User: The target is a DUF7683 domain-containing protein from Bacteroidota, possibly just one domain of it: METEVQRLISWFDKETDSLISEYNIEVLISLDELKTIFDPYPDDPLMYMVYDISPEIGVSLNKYFPFSFDFEKYSYQLDCFTAGT

The starting binder is a nanobody: QVQLQESGGGLVQAGGSLRLSCAASGSTSNIVFMGWYRQAPGKEREFVAGIDFLGTLAYADSVKGRFTISRDNAKNTVYLQMNSLKPEDTAVYYCAVLLRVLTPSGRLRPGNGYYWGQGTQVTVSS

Modelled complex:
């Protein structure tokens, strides 16, 4: 992949706050589609901040790609990384 | 660490134009986003226009078609061309940059906070 921004879902154990895993979604959904789903903060127009994924947002994401959410066990966030070391 | 210097503000009549500049110095290789925000008295700071390190442009709806952001990468400088100015555009305009940071895992991500300039006053008289 040649993009310099990689967006992903991260999830954490609700009891320990430990990171469980990540799922890269860069090729599965566009930034414009993400903006429709998350309605980003006005001061973050390119969605570089971290966004919590609510159950309602999870349903909307599933319209674009399959993903098994378990909101009883885990908290989920949309995050991103830039290319580099 | 970056330092930001805004310039180009001033007093102009409605319908006029101004061009703002923001020059960044210091650790500029880590800039992922440069943009303009504004704050009028008694209001919250709001996004105006920005450009990221990939060249992606963003504009607030209230300024689309009137304002144009551009960048001179050689000088780490962004410009905001403001045309068809209205009294509602009166505000302090702040340049802001977002830097990427190294996480403990060794990956780079955009930071959680902006570096802000001191601001430049734009006043549009009717």

How does it sit?

Advisor: All structures and binding outcomes here come from a model, not from measurement. Numbering runs sequentially along each chain, without an antibody scheme.

The binder's F33, Y37, F47, D52, T56, A58, L98 and Y114 gather around the target loop spanning D43 to M49. Its CDR2 residues F53 and L54 lie near the target's N-terminus. CDR3 follows the target strand from D79 to T82, with salt bridges from binder R107 and R109 to target E22 and D79, respectively.

User: What does L98I do, in CDR3?

Advisor: The mutant is predicted to bind worse. L98 rests against the target's Y48 and M49, whereas with isoleucine the model cannot place the binder reliably. Branching nearer the backbone may fit poorly in these surroundings.

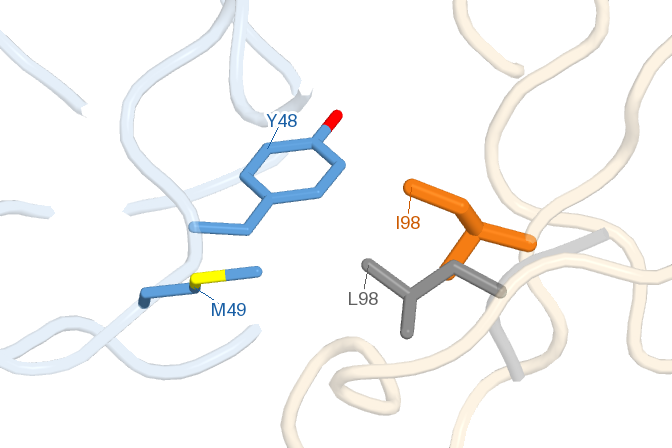
L98I beside target Y48 and M49, with the old side chain gray, the new one orange and target residues blue. Only one of the repeated predictions is pictured each time, with dashes for its possible hydrogen bonds; the discussion ignores those that don't recur across predictions.

User: And A58V, in CDR2?

Advisor: Predicted binding is about the same. Alanine touches the target's P45, and valine reaches L46 too. However, binder T56 loses L46, so the gain may be offset. The start remains the working design.

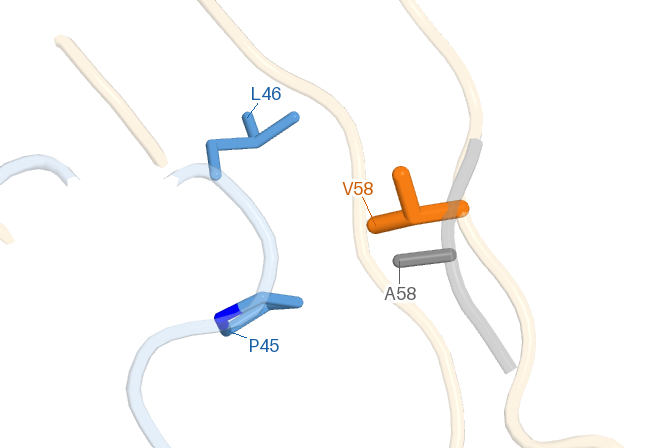
A58V with target P45 and L46.

User: What about F53Y?

Advisor: It is expected to hurt. F53 lies against the target's E4, V5 and T82, but tyrosine keeps only V5, and binder R100 loses its hydrogen bond to the target's A83 backbone. The added hydroxyl may shift the ring out of place.

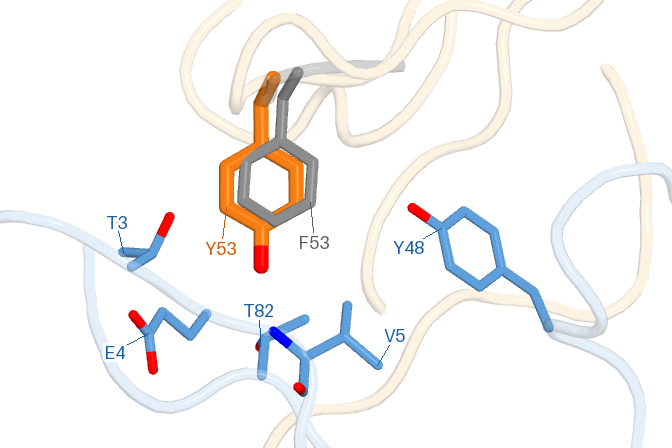
F53Y with target E4, V5, Y48 and T82.

User: How does F33L fare, in CDR1?

Advisor: This mutant is less likely to bind, by the model. Phenylalanine covers the target's P45 and L46, while leucine only grazes L46. That nonpolar patch seems to need the ring's broad face.

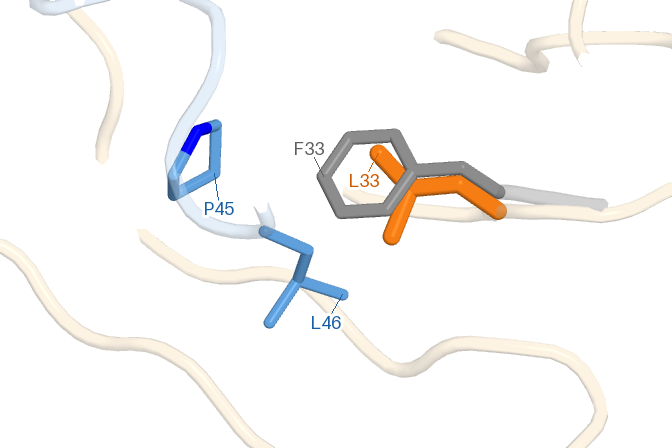
F33L with target P45 and L46.

User: Suppose F53Y, L98K and R107Y come together?

Advisor: The combination is predicted to bind far worse. No dependable pose emerges, so new contacts are unknown. The swaps alter the ring by target V5, put a charge where leucine met target Y48 and M49, and remove the arginine paired with target E22. This mutant alone cannot apportion the blame.

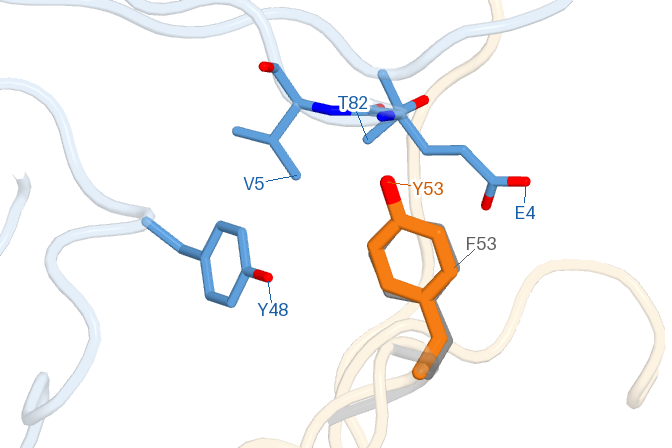
F53Y, laid onto the earlier design's pose, with target E4, V5, Y48 and T82.

User: And R107Y by itself?

Advisor: By the model, it is far less likely to bind. R107 pairs with the target's E22 and leans on its F81; with tyrosine, the pose is uncertain. A neutral ring cannot make that salt bridge, which probably explains the loss. This swap could suffice to account for the preceding result.

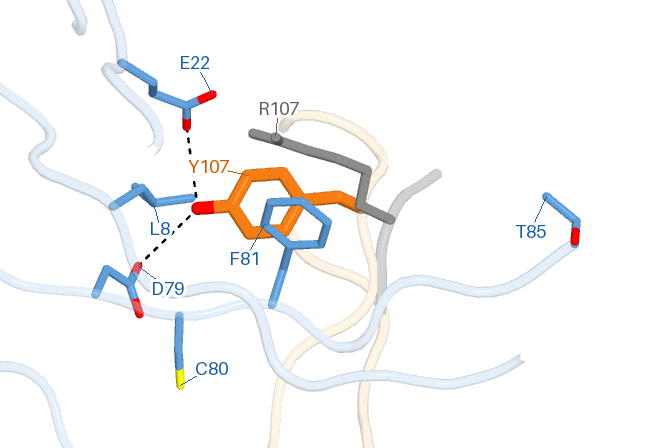
R107Y with target E22, D79 and F81.

User: What happens with T103A, in CDR3?

Advisor: Binding is predicted to be worse. Threonine only brushes the target's F81, yet alanine leaves the binder without a reliable placement. So faint a contact does not readily explain this.

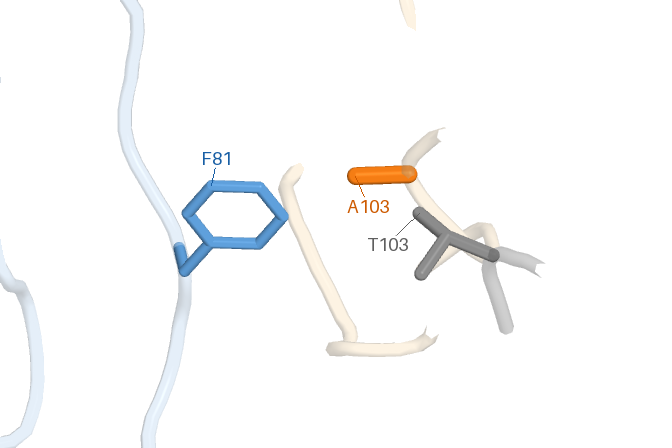
T103A, laid onto the earlier design's pose, with target F81.

User: How about Y114N, late in CDR3?

Advisor: The swap is expected to help. Asparagine keeps tyrosine's hydrogen bond to the target's D43 backbone while giving up contact with its M49. Elsewhere, binder V32 meets target Y48, R100 hydrogen-bonds to target T82, and N112 to the target's V50 backbone. Removing the ring may let CDR3 settle more closely. This becomes the working design.

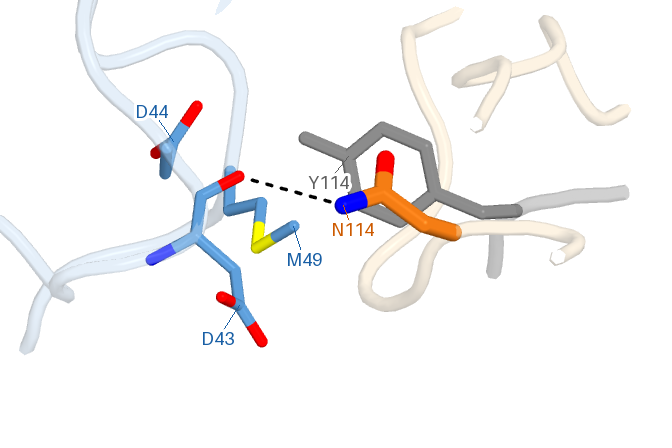
Y114N with target D43, D44 and M49.

User: What does L98I do in that design?

Advisor: Here it is predicted to bind better, and it is carried forward. Leucine at this stage touches only the target's Y48, and isoleucine trades that for M49. The swap was expected to hurt with Y114 present, so the smaller N114 may leave room for a branched side chain near the methionine.

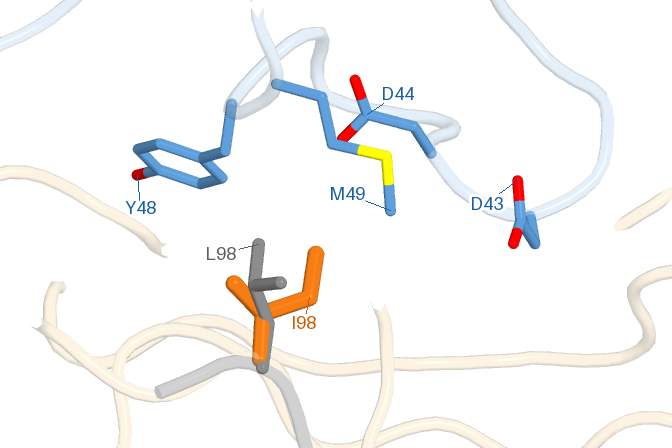
L98I with target D43, D44, Y48 and M49.

User: And F33I?

Advisor: The model makes this mutant far less likely to bind. The ring's cover over target P45 and L46 is removed, and no trustworthy pose results. Together with F33L, this suggests that being hydrophobic is not enough here and that aromatic shape matters.

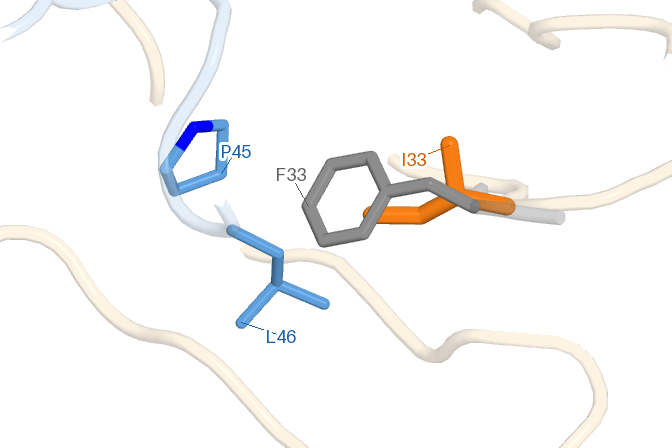
F33I with target P45 and L46.

User: What about T103L?

Advisor: This one is more likely to bind, by the model, and joins the working design. Where threonine skims the target's F81, leucine sits firmly against it. A longer nonpolar side chain plausibly buries more of that ring, consistent with the poorer prediction for alanine.

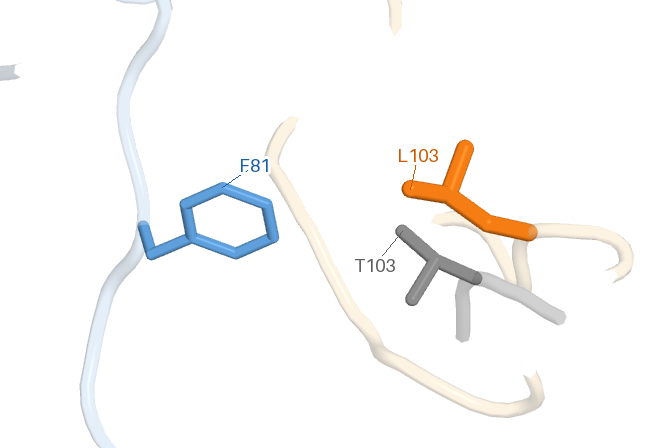
T103L with target F81.

User: How does P110Y fare, in CDR3?

Advisor: It is expected to hurt greatly. Proline nestles among the target's Y48, C80 and T82, and with tyrosine the model finds no convincing arrangement. The large ring probably overfills the space, and the loop also loses proline's rigidity.

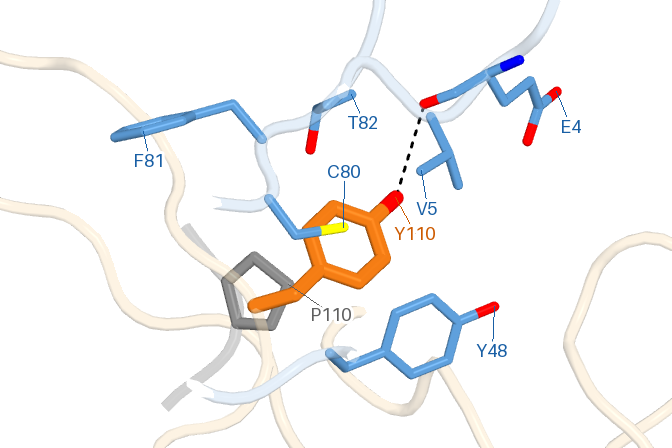
P110Y with target Y48, C80 and T82.

User: What if F53Y, P110A and N112M are combined?

Advisor: That mutant is predicted to bind far worse. At 53, tyrosine keeps target Y48 and T82 but loses V5. A110 still touches target Y48 and C80 and adds a backbone hydrogen bond to C80, but loses T82. M112 has no lasting target contact, giving up asparagine's hydrogen bond to the V50 backbone. New backbone bonds elsewhere apparently do not compensate, and no single swap can be blamed.

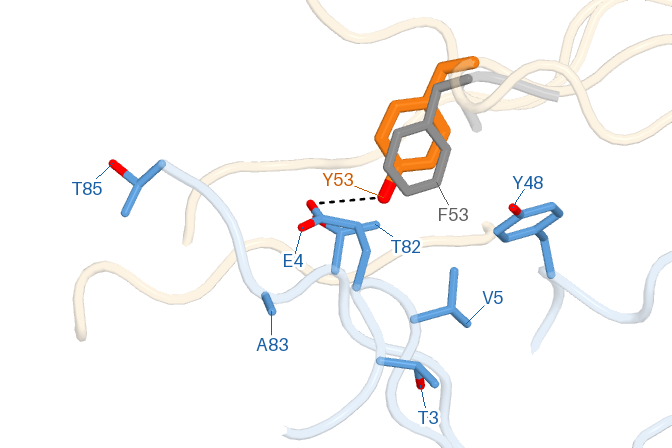
F53Y with target V5, Y48 and T82.

User: And A58V with G111Q and G113E?

Advisor: Together they are expected to help, and all enter the working design. Alanine by now just grazes the target's L46, while valine contacts both P45 and L46. Q111 and E113 only brush target M49, as the glycines did. Binder L108 gains a backbone hydrogen bond with target T82 and touches G84. Replacing glycines may steady CDR3, but the credit stays with the group, especially as A58V alone made little predicted difference earlier.

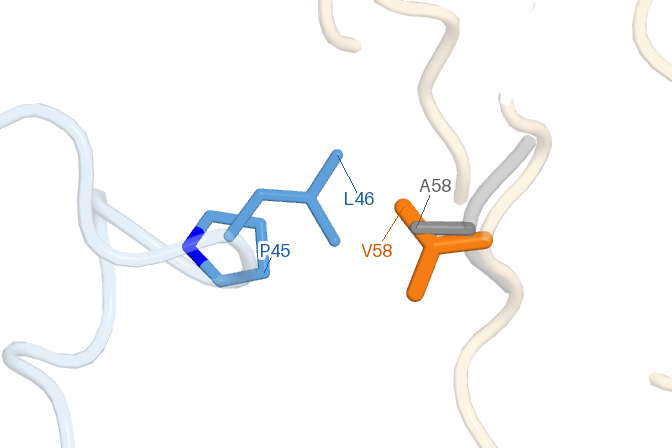
A58V with target P45 and L46.

User: What does L54I do, in CDR2?

Advisor: Predicted binding hardly changes, so the swap is not kept. Both side chains lie against the target's E4, which binder F53 now also reaches. This spot seems indifferent to where the side chain branches.

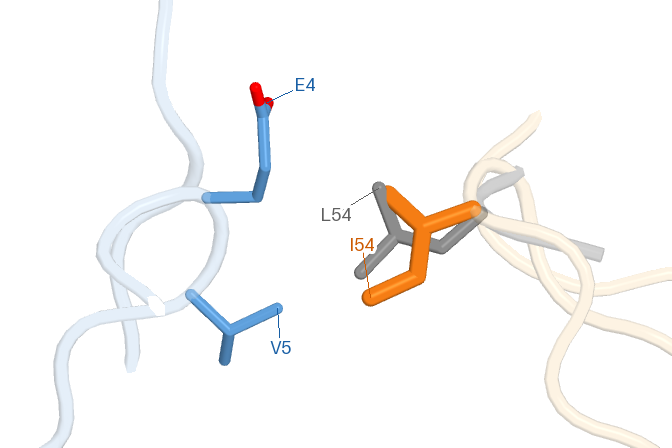
L54I with target E4 and V5.

User: What about V58A, L103T and N114Y together?

Advisor: Restoring these starting residues makes binding far less likely, by the model. A58 loses target L46, and T103 retreats to a light touch on target F81. Y114 keeps the backbone bond to target D43 and regains M49, but lacks the bond N114 now makes to D43's side chain; binder W116 also loses D43. The result fits the earlier predicted gains at 103 and 114 without separating the swaps.

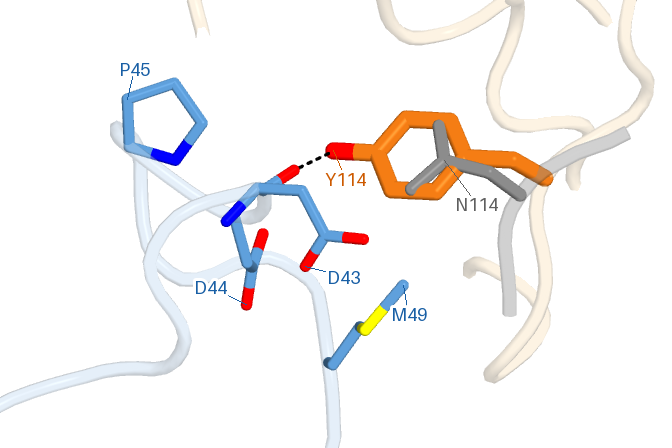
N114Y with target D43, D44, P45 and M49.

User: And V32P, in CDR1?

Advisor: It is predicted to bind far worse and is not kept. Proline touches the target's Y48 just as valine does, and binder F33 gains that contact too. The contacts do not explain the drop, though proline may strain the CDR1 backbone.

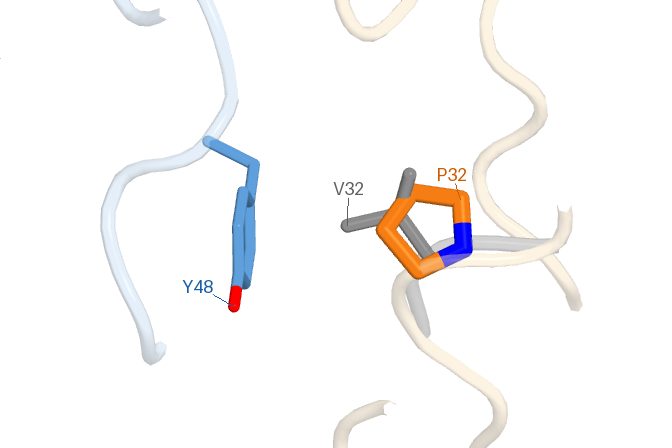
V32P with target Y48.

User: Which design is best overall?

Advisor: The working design, with A58V, L98I, T103L, G111Q, G113E and Y114N, is predicted to bind far better than the start, with a confidently modelled interface: QVQLQESGGGLVQAGGSLRLSCAASGSTSNIVFMGWYRQAPGKEREFVAGIDFLGTLVYADSVKGRFTISRDNAKNTVYLQMNSLKPEDTAVYYCAVILRVLLPSGRLRPQNENYWGQGTQVTVSS

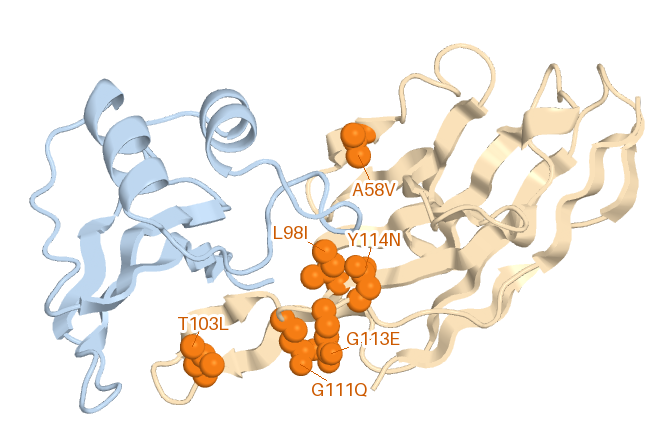
The final complex, with the target pale blue, the binder pale orange and side chains that differ from the start as orange spheres.

User: So what does this target want from a binder?

Advisor: The predictions favor nonpolar cover over the target's P45 and L46, with phenylalanine at binder position 33 and valine fitting at 58. Near target D43 and M49, they favor a small hydrogen-bonding N114, with I98 preferred only alongside it.

Along the target's D79 to T82 strand, they favor leucine at 103 against F81, a compact proline at 110, and arginine at 107 to reach target E22. Phenylalanine suits 53, beside target V5 and T82. The binder's R109 salt bridge and its Y37 and D52 hydrogen bonds persist but are never varied. Q111, E113 and keeping N112 have support only from combined swaps, while 54 accepts leucine or isoleucine.

The predictions argue against leucine or isoleucine at 33, tyrosine at 53, 107 or 110, alanine at 103, and proline at 32.